# Reading a nanobody interface with a winged helix-turn-helix regulator

The target is a winged helix-turn-helix transcriptional regulator from Sphingomonas, possibly one domain of it: MILRDAALGIARFDDFRRSLGIAPNILTRRLAALVRDGLLQKRRYSERPPRDEYQLTAAGRDYIPVLQAIAAWGRTHHGEGKLSTLIDSETGRVVDPVVVDRATGRPLSEMALRYERAED

The starting nanobody, numbered sequentially like the target: QVKLEESGGGLVQAGGSLRLSCAASGSVSRIKRMGWFRQAPGKEREFVADITLAYGYTYYADSVKGRFTIYRDNYKNTVYLQMNSLKPEDTAVYYCNAEDVLRGEDYWGQGTQVTVSS

All structures here are computer models, and the effects on binding are predicted from them rather than measured.

## CDR1 and the charged residues

What does S29F do to the starting nanobody, our first reference? Its S29, in CDR1, rests against target S89. The result is a large predicted loss, and the variant cannot be placed reliably on the target. A phenyl ring may be too bulky beside this target loop.

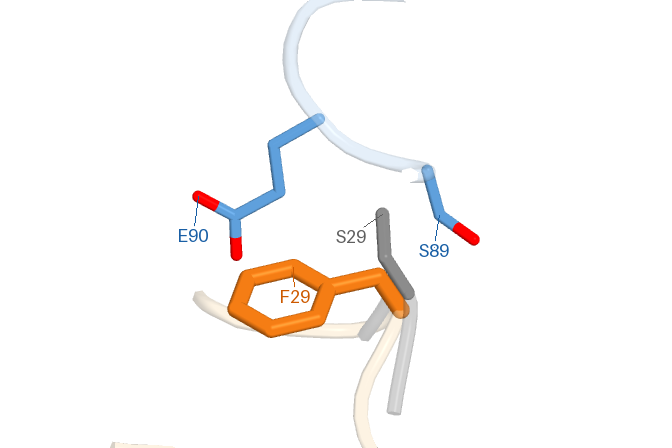
S29F overlaid on the reference pose near target S89 and E90, with the old side chain gray, the new one orange and target residues blue. Dashes in these pictures mark polar contacts in a single prediction; the text counts only contacts that most of the models share.

How does R33T+D50T fare? Binder R33 in CDR1 forms a salt bridge with target E53 but lies near the like-charged target R12, which pairs with binder D50 in CDR2. Predicted affinity decreases sharply, and no dependable complex emerges. Losing both salt bridges probably outweighs any relief from repulsion, though their contributions cannot be separated.

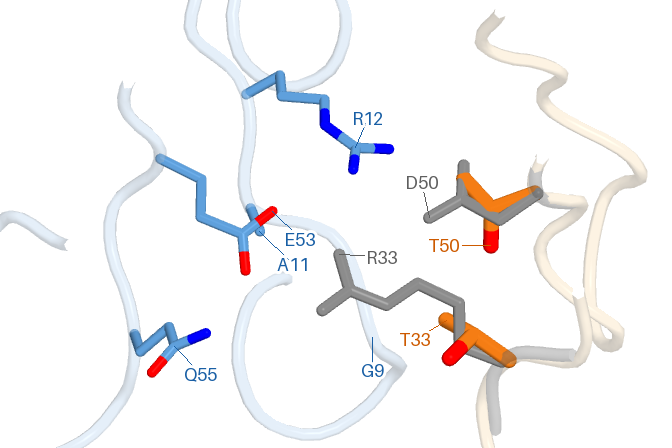
R33T+D50T overlaid on the reference pose near target R12 and E53.

What follows from reversing a charge with E99R? Binder E99, in CDR3, has no lasting contact with the target. The mutation is strongly disfavored by the calculation, and the binding mode becomes uncertain. The contacts do not explain why.

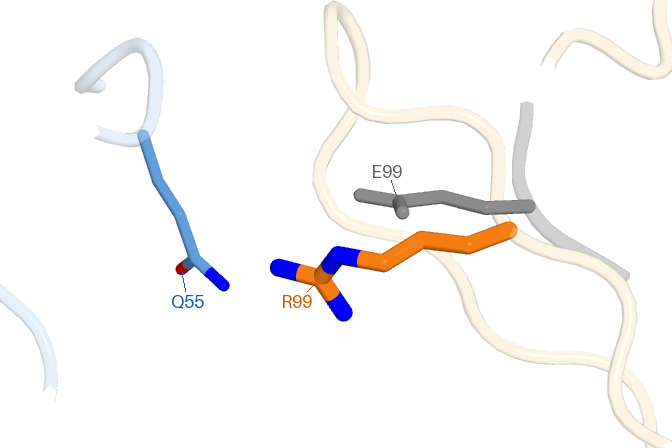
E99R overlaid on the reference pose near target Q55.

Does R103Y change the picture? This CDR3 arginine only grazes target R61. The swap is expected to reduce affinity, and the variant's position on the target is unsettled. Removing a positive charge near another might seem helpful, so this faint contact offers no explanation.

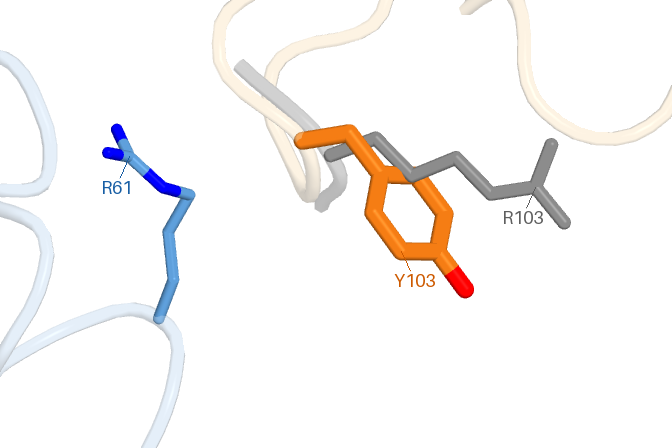
R103Y near target R61.

## Around target L8 and I10

What happens to the CDR2 aromatics with Y55W+Y57F? Binder Y55 hydrogen-bonds to target D5 and lies against L8 and I10, while binder Y57 covers target I10, D15 and R18. The pair is predicted to diminish binding greatly, leaving no trustworthy pose. Tryptophan is larger and lacks the hydroxyl that could reach D5, a possible cause, but neither mutation is tested alone.

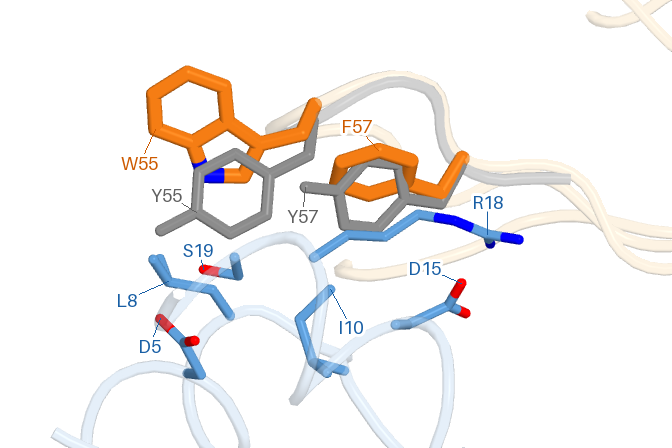
Y55W+Y57F overlaid on the reference pose near target D5, L8, I10, D15 and R18.

What is the effect of K32S+D50Y? Binder K32, in CDR1, leans on target L8, and binder D50 pairs with target R12. The calculation gives a large predicted loss and no well-defined complex. Serine offers little reach toward L8 and tyrosine cannot form the salt bridge, so either could be responsible.

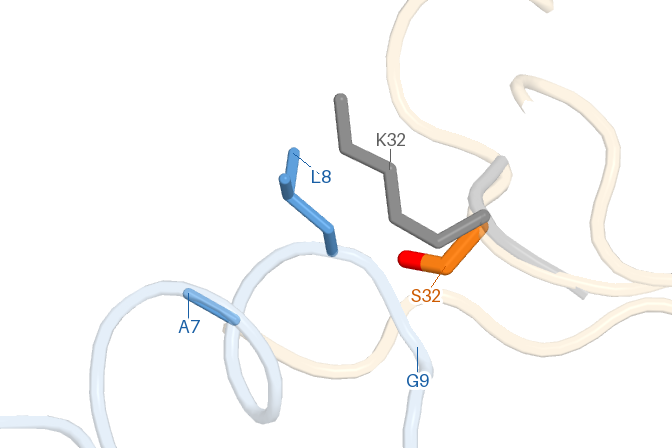
K32S overlaid on the reference pose near target A7, L8 and G9.

How does K32N+R103T compare? It replaces the binder lysine on target L8 and the binder arginine at the fringe of target R61. Predicted affinity falls steeply, with the pose again unresolved. Both side chains become shorter and lose their charge, and this step cannot tell which matters.

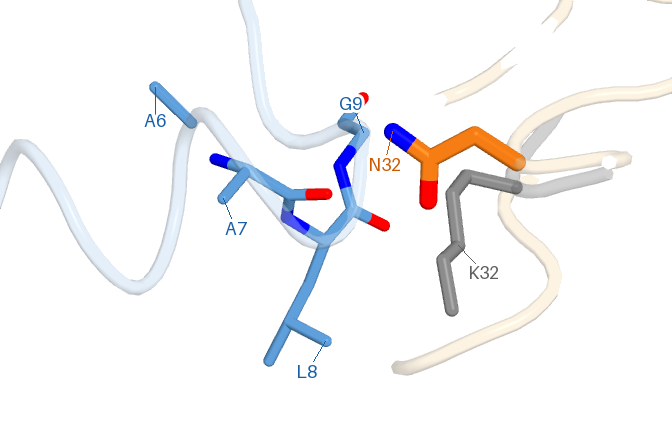
K32N overlaid on the reference pose near target A7, L8 and G9.

## Beside target R12 and Y45

What does Y59P do? Binder Y59, in CDR2, contacts target R12, Y45 and R51 and hydrogen-bonds to the latter two. It is expected to reduce affinity substantially, and no reliable placement is found. Proline lacks a backbone NH and restricts the chain, so it may distort this stretch of the nanobody.

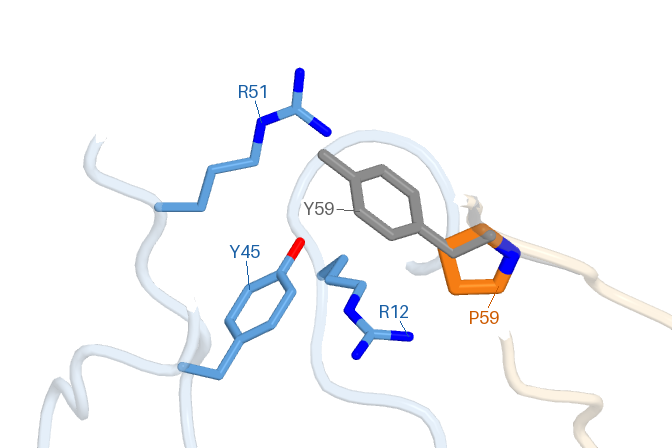
Y59P overlaid on the reference pose near target R12, Y45 and R51.

And what does Y59T do, replacing the same ring among target R12, Y45 and R51? It brings a large predicted gain and becomes the reference. T59 still touches target R12 and Y45, but trades the tyrosine's hydrogen bonds for one to R12. Its R51 contact disappears, as does that of binder T52 with target G9. A compact, strand-friendly residue with a hydroxyl near the backbone seems to fit beside R12 better than the long ring.

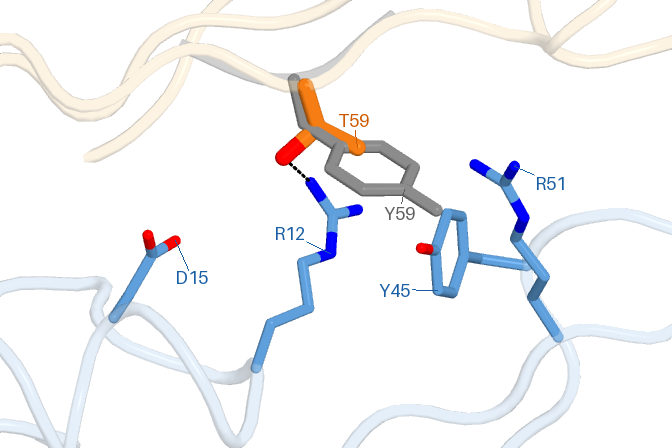
Y59T among target R12, D15, Y45 and R51.

## Across the three CDRs

What does K32N do alone, now that T59 is present? The binder lysine it replaces lies along target L8. Predicted affinity decreases markedly, and the model cannot settle on a pose. The mutation is therefore costly without R103T, perhaps because asparagine is too short to cover the leucine.

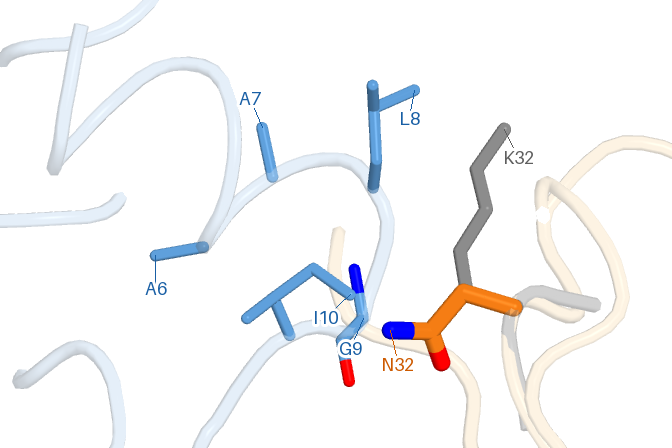
K32N overlaid on the reference pose near target A7, L8, G9 and I10.

How does Y57F+E99K turn out? Binder Y57 spans target I10, D15 and R18, while binder E99 now just brushes target Q55. The pair is predicted to boost binding, and both mutations enter the reference. F57 keeps all three neighbors, K99 makes no persistent contact, and binder R33 gains a hydrogen bond to the backbone of target G9. The tyrosine hydroxyl appears dispensable, but neither mutation can take the credit alone. Given the earlier E99R result, positive charge at 99 is no general recipe.

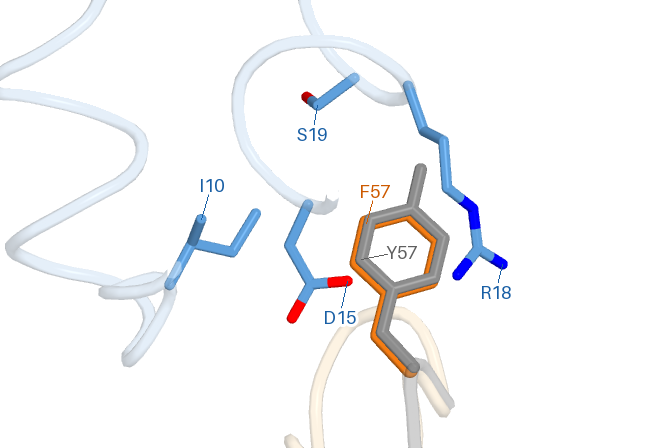
Y57F against target I10, D15 and R18.

What comes of F57I+R103Y? The binder's phenyl ring lies across target I10, D15 and R18, and its R103 skims target R61. This combination is disfavored by the calculation. I57 retains I10 and D15 but misses R18, Y103 stays marginal to R61, and binder R33 loses its bond to target G9. The ring's reach may matter, although R103Y was unfavorable alone and could account for the drop.

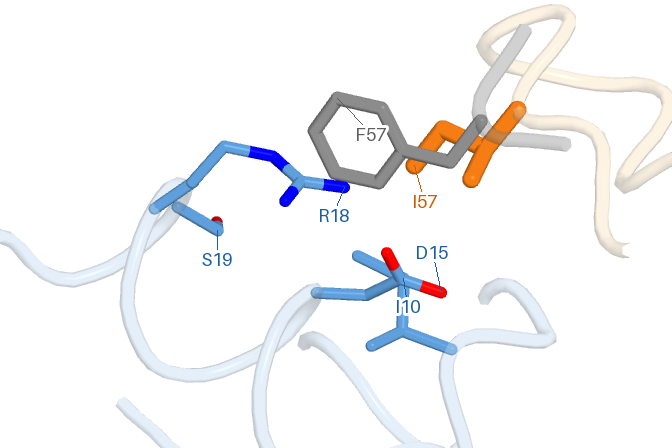
F57I beside target I10, D15 and R18.

Does S29A matter, where the binder's serine meets target S89? Predicted affinity is essentially unchanged, so the reference keeps serine. A29 touches both target S89 and E90. Taken with S29F, this suggests that small size counts for more here than the hydroxyl.

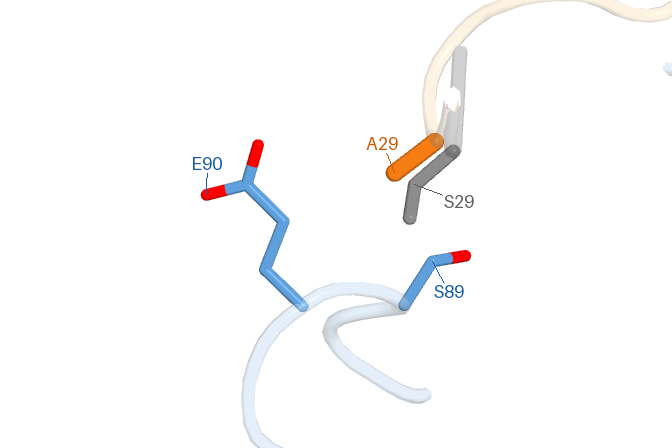
S29A beside target S89 and E90.

What about T59N? The binder's threonine hydrogen-bonds to target R12 and nestles against R12 and Y45. The mutation is expected to reduce affinity. N59 bonds to target D15 instead and gives up both original partners, while binder A54 picks up a contact with target L8. Apparently a hydrogen bond to a different partner does not make up for the fit against R12 and Y45.

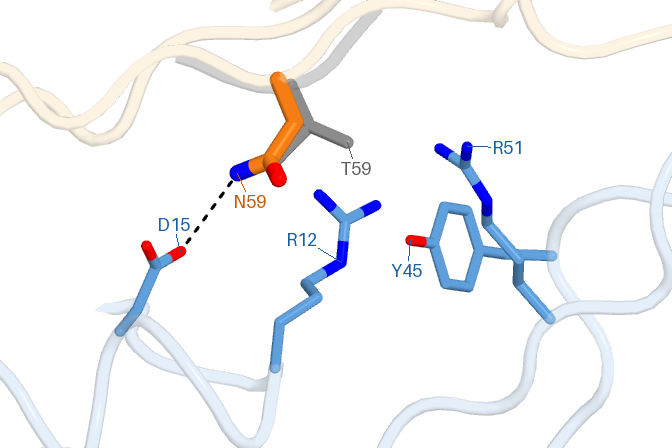
T59N among target R12, D15 and Y45.

How does K32Q affect the binder position that rests on target L8? The calculation is about neutral, and lysine stays in the reference. Q32 preserves the L8 contact, and binder A54 also comes to touch L8. Glutamine is uncharged and one methylene longer than asparagine, so length rather than charge probably explains their different outcomes.

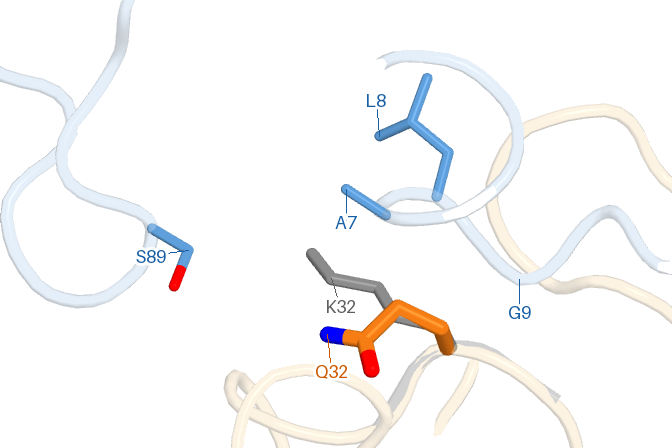
K32Q beside target A7, L8 and G9.

## CDR3 and CDR2 against the target's helices and loop

What happens with L102Y? This CDR3 leucine sits against target A7 and I64, both nonpolar helix residues. The outcome is a predicted loss. Y102 leaves both and only brushes target R61, while binder S29 exchanges its contact with target S89 for a hydrogen bond to E90. The longer, rigid ring probably cannot settle where leucine does.

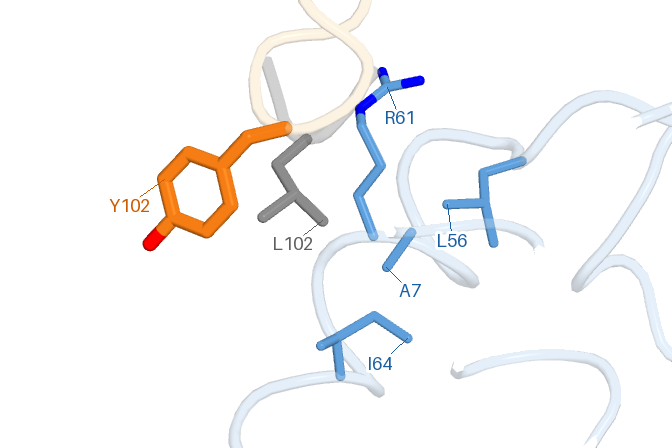
L102Y near target A7, R61 and I64.

How does L102D fare in place of the same leucine on target A7 and I64? It is predicted to diminish binding. D102 makes only glancing contact with target A7 and R61, with no salt bridge. A carboxylate is a poor partner for nonpolar surface, and both substitutions suggest that this patch prefers an aliphatic side chain.

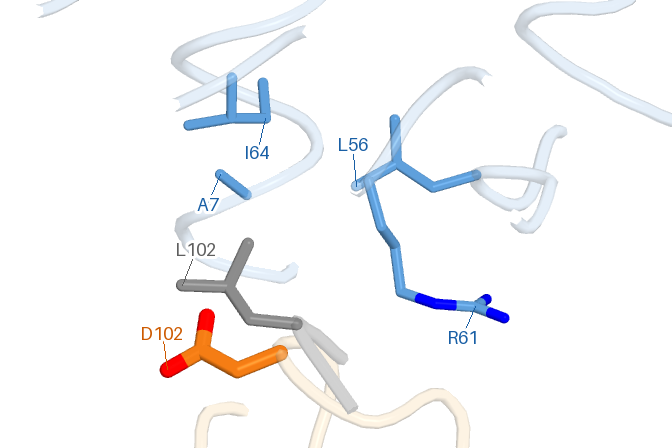
L102D near target A7, R61 and I64.

What does T59V show? It puts a methyl in place of the hydroxyl on the binder threonine that touches target R12 and Y45 and hydrogen-bonds to R12. Predicted affinity decreases. V59 keeps both neighbors but loses the hydrogen bond. Because the two side chains are nearly the same shape, that bond is likely part of threonine's advantage.

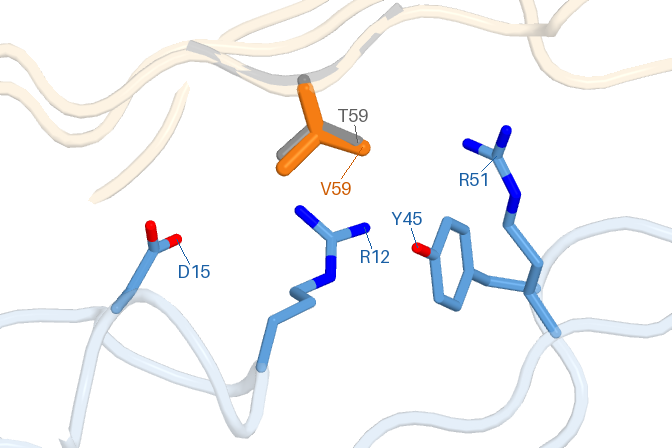
T59V among target R12, D15 and Y45.

And what does the same exchange do in T52V? Binder T52, in CDR2, lies against target I10. The mutation is expected to enhance affinity and becomes the reference. V52 holds on to target I10 and restores the contact with G9. Unlike T59, this threonine showed no hydrogen bond to the target, so a methyl probably suits the nonpolar surface better than a hydroxyl.

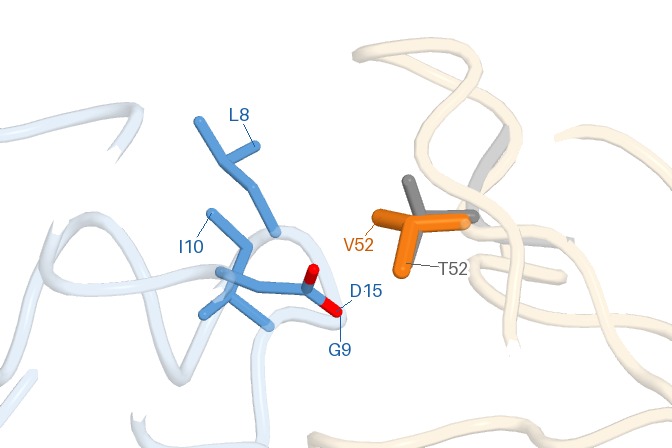
T52V against target G9 and I10.

## What this target wants from a binder

The best design overall carries T52V+Y57F+Y59T+E99K, with a confidently modelled interface and a large predicted gain over the start: QVKLEESGGGLVQAGGSLRLSCAASGSVSRIKRMGWFRQAPGKEREFVADIVLAYGFTTYADSVKGRFTIYRDNYKNTVYLQMNSLKPEDTAVYYCNAKDVLRGEDYWGQGTQVTVSS

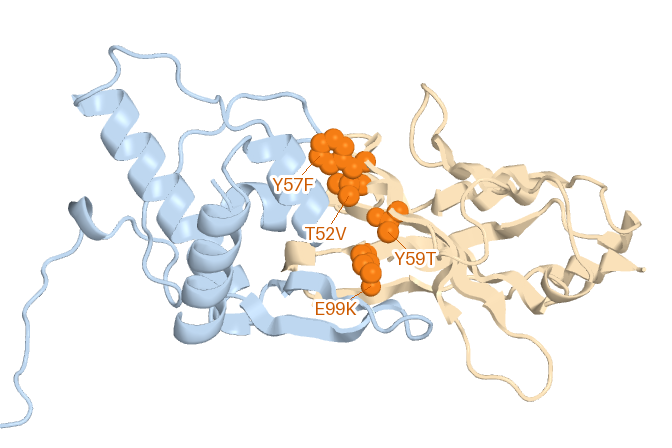
The whole final complex, with the target pale blue, the binder pale orange and the side chains that differ from the start as orange spheres.

The predictions favor a binder that covers the target's A7 to R12 stretch, pairing nonpolar surface with a few well-placed polar groups. In CDR2, that means valine at 52 against target G9 and I10, and threonine at 59 to touch target Y45 and hydrogen-bond to R12. The best design also has phenylalanine at 57, reaching from target I10 to R18, and tyrosine at 55, bonded to target D5, although both positions were changed only in pairs.

Elsewhere on the binder, the calculations favor a small residue at 29, a long one such as lysine or glutamine at 32 over target L8, and leucine at 102 on target A7 and I64. The modelled salt bridges are worth keeping: binder R33 with target E53, binder D50 with target R12, and the untested framework D62 with target R51.

They disfavor a bulky ring at 29, asparagine at 32, tyrosine or aspartate at 102, and proline, asparagine or valine in place of T59. Binder positions 99 and 103 also call for caution, since E99R and R103Y each bring a predicted loss despite little direct contact with the target.